Q: The target is a YtxH domain-containing protein from Alistipes, with this sequence: MNKEKINAGIDRMAKEAKETMNLLSDKIDRATRCGNEKAARIKRSAKAGLRRTTDAVQETVDRTAERIRDKLSE

The starting antibody Fv is: VH: QVQLVQSGAEVKKPGASVKVSCKAFGYIFLLYDIHWVRQAPGQGLEWVGWIFPFFGDTRYAQKFQGRVTMTRDTSISTAYMELSRLRSDDTAVYYCARTRGHPFNDLASWGQGTMVTVSS VL: DIQMTQSPSSVSASVGDRVTIACQASQYIGLFLNWYQQRPGKAPQLLIYAALLLQSGVPSRFSGSGSGTDFTLTINSLQPEDFATYYCQQTFSEAYTFGGGTKLEIK

Co-folded model of the target and the binder:
Amino acid sequence: MNKEKINAGIDRMAKEAKETMNLLSDKIDRATRCGNEKAARIKRSAKAGLRRTTDAVQETVDRTAERIRDKLSE
Amino acid sequence: QVQLVQSGAEVKKPGASVKVSCKAFGYIFLLYDIHWVRQAPGQGLEWVGWIFPFFGDTRYAQKFQGRVTMTRDTSISTAYMELSRLRSDDTAVYYCARTRGHPFNDLASWGQGTMVTVSS
Amino acid sequence: DIQMTQSPSSVSASVGDRVTIACQASQYIGLFLNWYQQRPGKAPQLLIYAALLLQSGVPSRFSGSGSGTDFTLTINSLQPEDFATYYCQQTFSEAYTFGGGTKLEIK
């Protein structure tokens, strides 16, 4: 088991997850860029929901990464 | 380039067991779930379960609980699915597939499939 | 389990047509929906992930839309290679359920 390779892999996974969330945020921004008040409310609601999902996923990824790194230290 | 290569076709009698293998190439096997999905002839896709290779923990669809076992050998980057007490309606192509490192658990890479035929 | 209902179950269309395939979840799944294409005799391939995002290498004539419970896959200007079966899949819950599929046939 190569600890350096595993740790680099974990870092890559976290970066990919962050990039996906950014792509979704950009897609939502473009889809609701029409400028009326109804579109702005929809955009704010969608981004708030995406942020809560992102935070929950980030927490799960961080916890899993910590468990893996702890096992590697044994 | 991610690649999943599965074992060859199997013909089994009712009551037997089958073990299908899935060898992974081109990524860190330990870090990504492997899912198993089956497809009966002329039918849709059916999720069987997943394994996380690092810890070996699994989750199975309820209809397979008690008959399916998913394992892996980390030294050869290979996942296995064993289905026991086979019956004719287990006849299907069995696929392995890998998720990616983001939260939507899309199955971005698939094996070629393994035909399992259960006949008397 | 979350049930995924696809409609129509099959559709006949001509090259150049615009085709829309619907997928409905039995409960809220947010954006946790993926679309797959399966050509006859082949493994499925990922087309769309997170309801909205094109997989690398997928032509721009494919698009995904929707959130919550109602989702759509749209194919603009149908090509000969697009005649296949299409599946949606939810990944919101632990039982990763597929829709029943939509077979797209040449008219």

A: All structures and binding outcomes here are computed predictions, not measurements.

Q: With the heavy chain (HC) and light chain (LC) each numbered sequentially, what does HC p.Tyr32Thr do?

A: HC Tyr32, in CDR-H1, rests against target Met13. The substitution is predicted to be harmless, though no improvement, so the starting design stays. Threonine only grazes Met13, which suggests that the ring's contact contributes little.

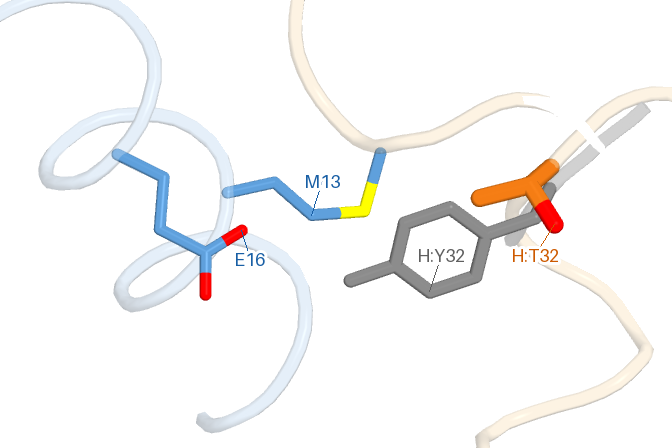
HC p.Tyr32Thr is shown with the old side chain in gray, the new one in orange, and target Met13 and Glu16 in blue. Here and below, any dashes link polar atoms that lie close in one sampled model; some don't hold up in repeat predictions, and the text doesn't count them.

Q: What about LC p.Leu53Asp?

A: This CDR-L2 leucine lies against target Leu23 and Leu24. The candidate is predicted to bind far more weakly and is dropped. It cannot be placed reliably on the target, so its contacts are unknown, but burying a charge against leucines would probably be costly.

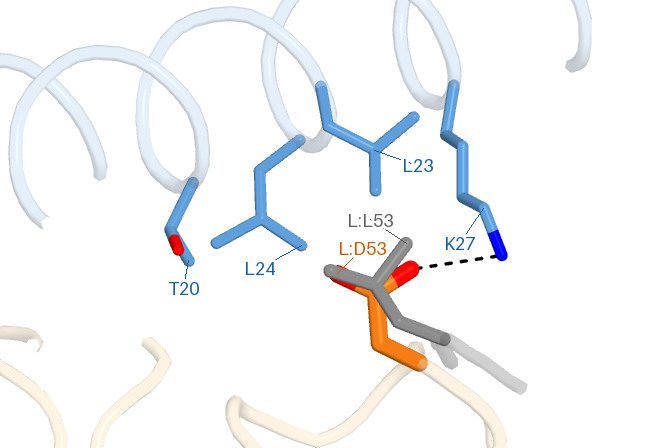
LC p.Leu53Asp is shown with target Leu23, Leu24 and Lys27.

Q: And LC p.Ala50Pro, in the same loop?

A: LC Ala50 touches target Leu24. Predicted binding is about the same, and alanine stays. Proline also meets Leu24, while HC Phe104 picks up target Thr53. Either compact, nonpolar residue seems to fit.

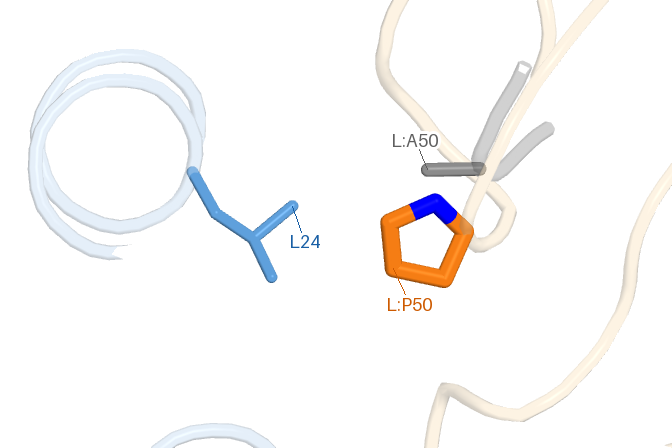
LC p.Ala50Pro appears beside target Leu24.

Q: How does HC p.His102Trp fare?

A: HC His102, in CDR-H3, contacts target Ala17 and Thr20. This candidate is predicted to bind better and becomes the best design so far. Tryptophan lies instead against target Met13 and Val61. Its larger, more hydrophobic ring probably helps by bridging helical positions far apart in the target's sequence.

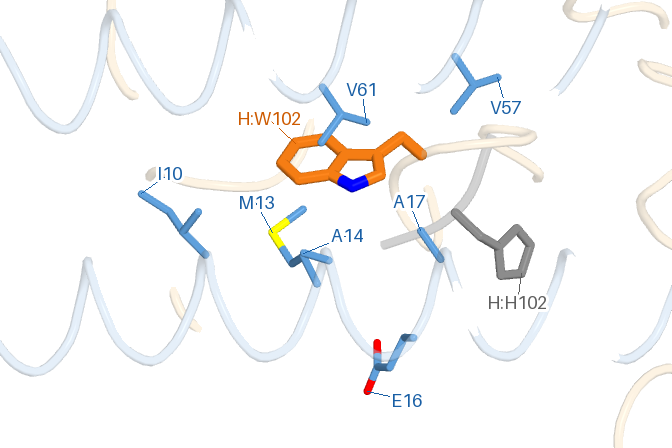
HC p.His102Trp is drawn with target Met13, Ala17 and Val61.

Q: With that carried forward, what comes of HC p.Phe104Tyr?

A: This CDR-H3 phenylalanine sits among target Thr20, Met21, Leu24 and Thr53. The substitution is predicted to be harmful and is not kept. Tyrosine touches the same residues, so the contacts do not explain the loss. Its hydroxyl may be poorly accommodated in a largely nonpolar space.

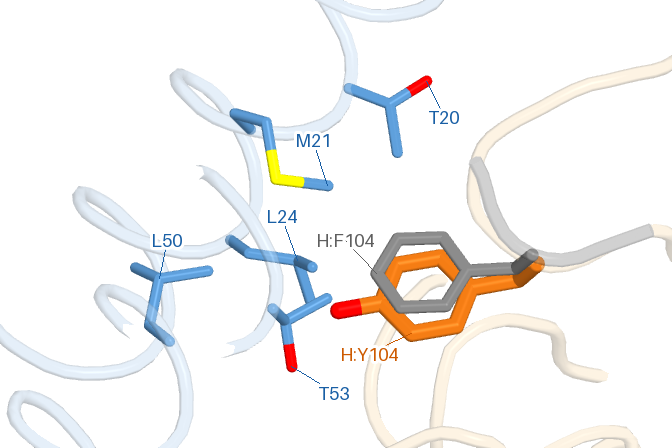
HC p.Phe104Tyr is shown among target Thr20, Met21, Leu24 and Thr53.

Q: What happens with LC p.Leu31Tyr?

A: LC Leu31, in CDR-L1, meets target Leu24 and Leu50. The candidate is predicted to bind more tightly, making it the best design so far. Tyrosine keeps both contacts and reaches target Ile28, while HC Trp102 adds target Thr64. The broader side chain likely covers more of this hydrophobic patch.

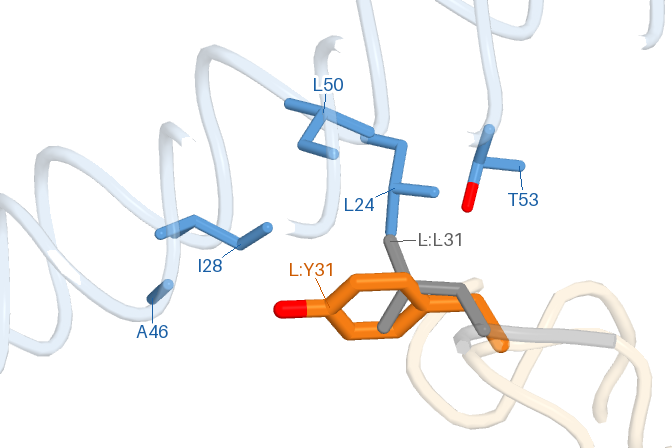
LC p.Leu31Tyr appears with target Leu24, Ile28 and Leu50.

Q: On that background, what does HC p.Ile28Ala do?

A: HC Ile28, in CDR-H1, leans on target Lys5. With alanine the design is predicted to bind worse, so isoleucine stays. Alanine makes no consistent contact with the target, presumably because a methyl group cannot reach the hydrocarbon part of the lysine.

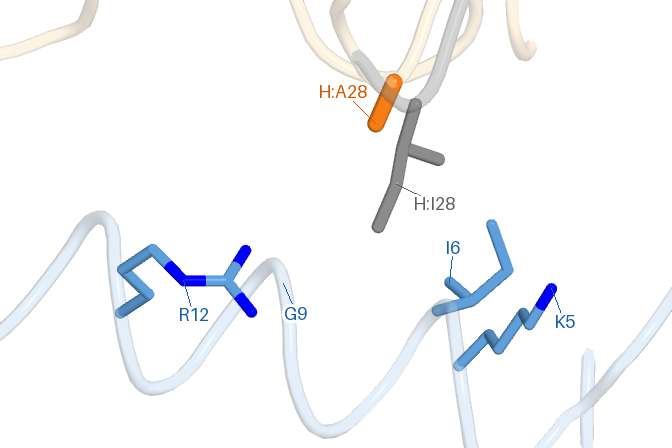
HC p.Ile28Ala is drawn with target Lys5 and Ile6.

Q: And LC p.Leu52Met?

A: LC Leu52, in CDR-L2, contacts target Leu24 and Lys27. The substitution is predicted to be harmless, without a benefit, and is left out. Methionine retains those neighbors and adds target Ile28, and LC Tyr28 forms a hydrogen bond to target Arg52. Extra contacts alone evidently need not improve predicted binding.

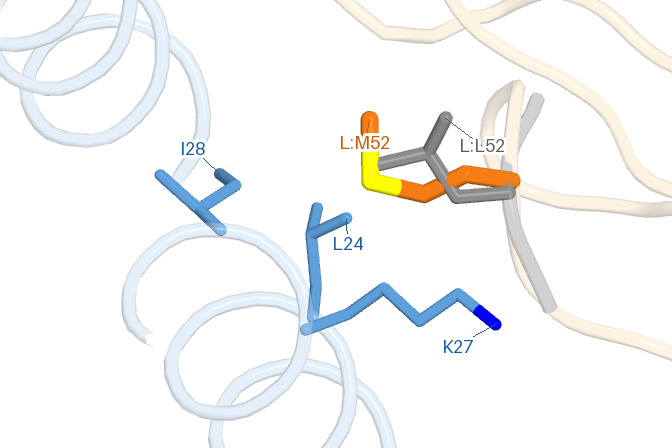
LC p.Leu52Met is shown beside target Leu24, Lys27 and Ile28.

Q: What about its neighbor, with LC p.Leu53Val?

A: In the best design so far, LC Leu53 touches target Leu23, Leu24 and Lys27. The valine candidate is predicted to bind more weakly and is set aside. Valine reaches only Leu23, and HC Phe104 loses target Leu24, although LC Tyr28 gains a hydrogen bond to target Arg52. Together with the aspartate result, this suggests that the position needs both nonpolar character and leucine's reach.

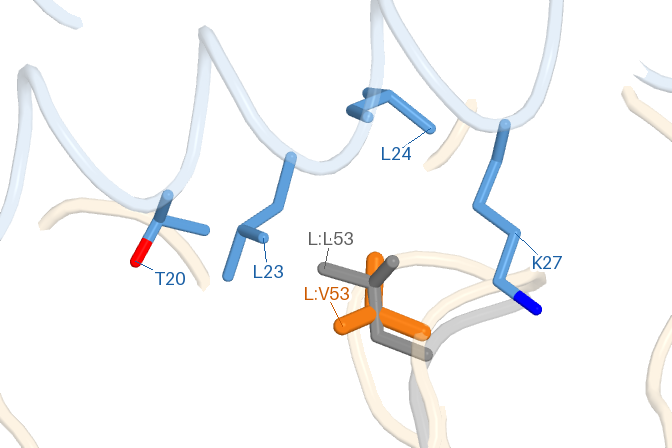
LC p.Leu53Val appears with target Leu23, Leu24 and Lys27.

Q: How does LC p.Tyr28His compare?

A: LC Tyr28, in CDR-L1, just brushes target Gly49. The candidate is predicted to bind about as well as the best design so far, which stands. Histidine makes only glancing contact with target Arg52, so this position probably lies at the rim of the interface.

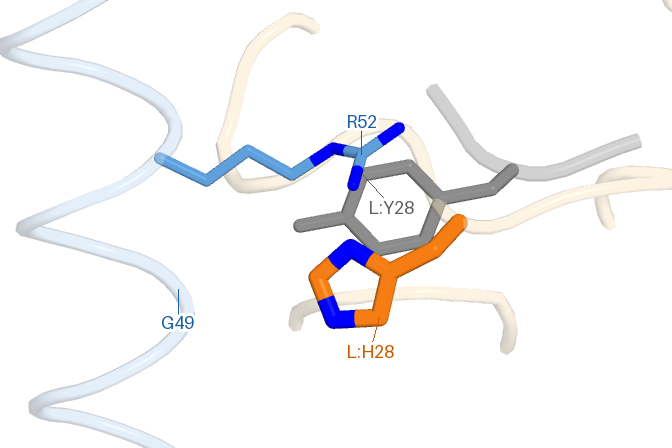
LC p.Tyr28His is drawn with target Gly49 and Arg52.

Q: What does LC p.Phe32Asn do in that loop?

A: LC Phe32 rests on target Thr53. This substitution is predicted to be very harmful and is rejected. Asparagine has no lasting contact with the target. The small polar amide probably cannot replace the broad surface that the ring lays against the helix.

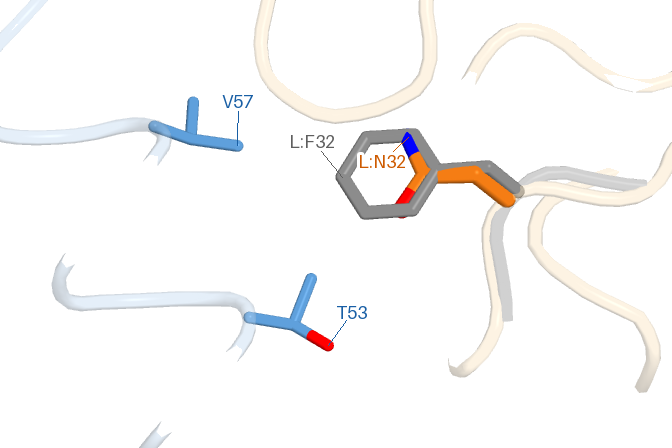
LC p.Phe32Asn is shown with target Thr53 and Val57.

Q: And HC p.Leu31Gln?

A: HC Leu31, in CDR-H1, nestles against target Gly9, Ile10 and Met13. The candidate is predicted to bind far worse, so leucine remains. The modelled complex is too uncertain to assign new contacts. A plausible reason is that glycine leaves a shallow hollow between hydrophobic side chains, where an amide would shed water without finding hydrogen-bond partners.

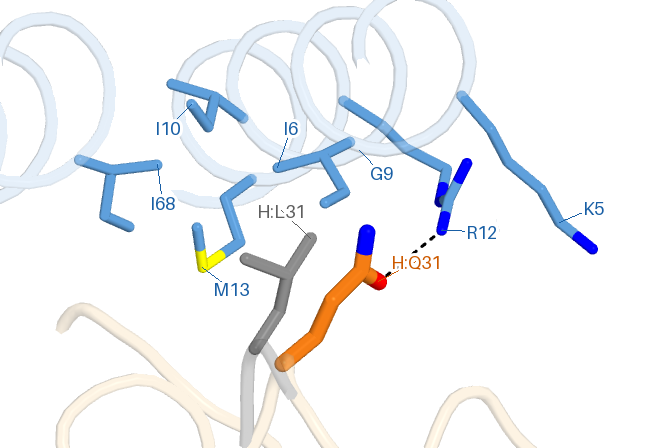
HC p.Leu31Gln appears with target Gly9, Ile10 and Met13.

Q: What comes of HC p.Pro103Ala?

A: HC Pro103, in CDR-H3, contacts target Ala17, Thr20, Met21 and Val57. This candidate is predicted to bind far more tightly and takes over as the best design so far. Alanine keeps only Ala17 and Val57, but contacts shift around it. HC Phe52 gains target Thr64, HC Arg100 gains target Glu16, and HC Trp102 gains target Ile10. Meanwhile HC Leu31 loses target Met13, HC Phe54 loses target Leu72, and HC Phe104 loses target Leu24. Proline's ring constrains the backbone and takes up room, so removing it may let the loop and its neighbors settle more favorably.

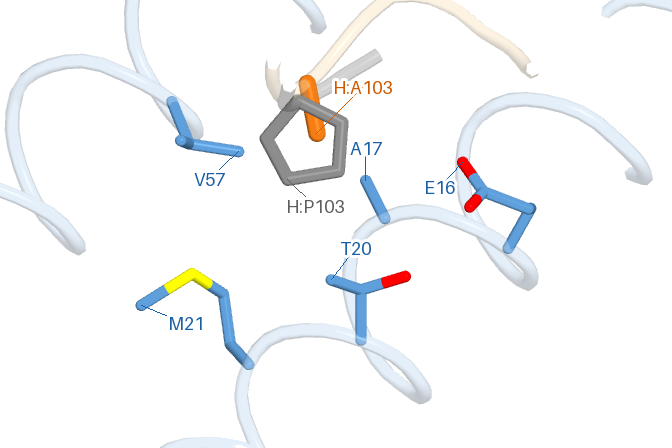
HC p.Pro103Ala is drawn among target Ala17, Thr20, Met21 and Val57.

Q: With that alanine in place, how does HC p.Asp57Glu fare?

A: HC Asp57, in CDR-H2, scarcely reaches target Arg67. Predicted binding is essentially unchanged, and aspartate stays. The longer glutamate forms a salt bridge with Arg67, and HC Phe54 regains target Leu72. The cost of drawing flexible, charged groups away from water may offset their attraction.

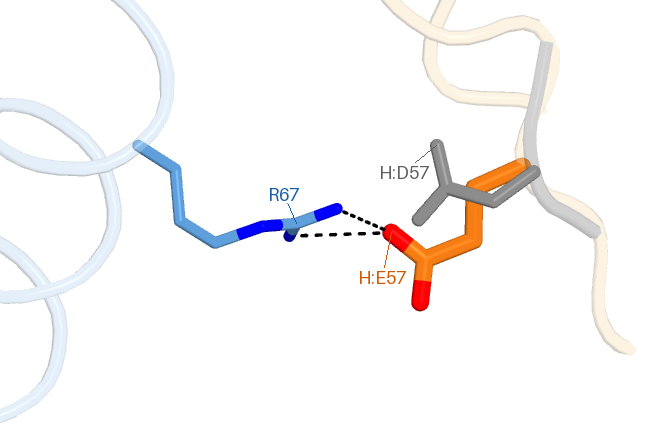
HC p.Asp57Glu is shown beside target Arg67.

Q: What about LC p.Tyr28Ile?

A: LC Tyr28 now lies against target Arg52. The substitution is predicted to be neither helpful nor harmful and is not carried forward. Isoleucine only skims Arg52. As histidine also makes little difference, the interface seems to depend little on this side chain.

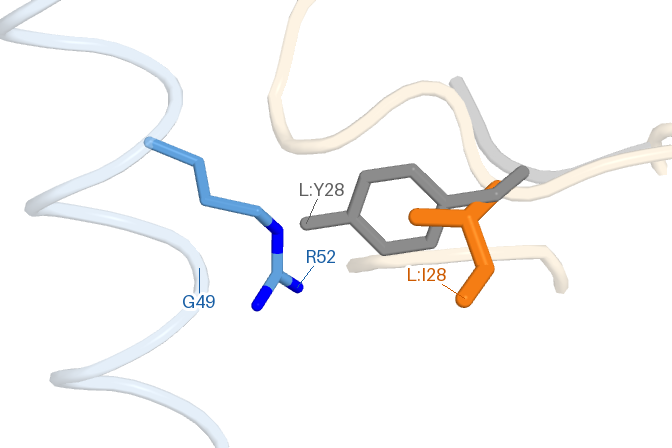
LC p.Tyr28Ile appears with target Gly49 and Arg52.

Q: Which candidate ranks highest overall?

A: The one combining HC p.His102Trp/p.Pro103Ala with LC p.Leu31Tyr. It is predicted to bind far better than the starting design, and its interface is modelled with confidence. Its sequence is: VH: QVQLVQSGAEVKKPGASVKVSCKAFGYIFLLYDIHWVRQAPGQGLEWVGWIFPFFGDTRYAQKFQGRVTMTRDTSISTAYMELSRLRSDDTAVYYCARTRGWAFNDLASWGQGTMVTVSS VL: DIQMTQSPSSVSASVGDRVTIACQASQYIGYFLNWYQQRPGKAPQLLIYAALLLQSGVPSRFSGSGSGTDFTLTINSLQPEDFATYYCQQTFSEAYTFGGGTKLEIK

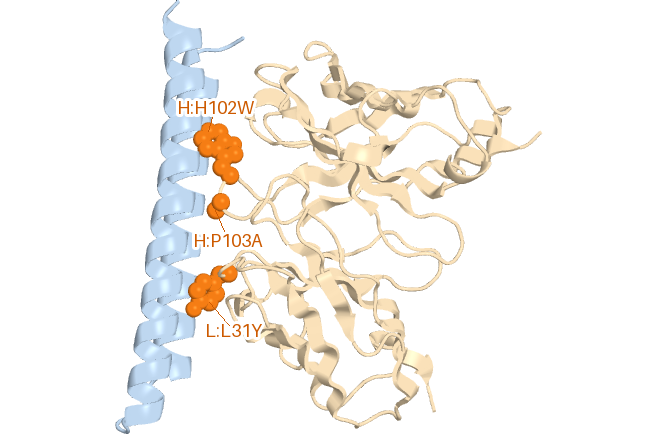
The whole final complex shows the target in pale blue and the binder in pale orange, with side chains that differ from the start as orange spheres.

Q: What does this target want from a binder?

A: The predictions favor nonpolar and aromatic side chains fitted closely against its helices. In CDR-H3, that means a large ring at HC 102, a small residue at HC 103 and a ring without a hydroxyl at HC 104. In the final model, HC Trp102 spans target Ile10, Met13, Val61, Thr64, Ala65 and Ile68. HC Ala103 meets target Ala17 and Val57, and HC Phe104 covers target Thr20, Met21, Thr53 and Val57.

On the light chain, they favor tyrosine at LC 31, which lies over target Leu24, Ile28 and Leu50 and, in the final model, hydrogen-bonds to the backbone of target Ala46. They also favor phenylalanine at LC 32, against target Thr53, Ala56 and Val57. Aliphatic side chains with enough reach are preferred at LC 53, against target Leu23 and Leu24, and at HC 28 and HC 31, against target Lys5 and Gly9 respectively. HC Phe52, Phe54 and Phe55 gather around target Ile68, though no candidate tests them.

The substitutions tried at HC 32, HC 57, LC 28, LC 50 and LC 52 leave predicted binding about level, even when they add a salt bridge or hydrogen bond. The predictions argue against shortening HC Ile28 or LC Leu53 and against keeping proline at HC 103, and they weigh heavily against polar or charged replacements for HC Leu31, LC Phe32 and LC Leu53.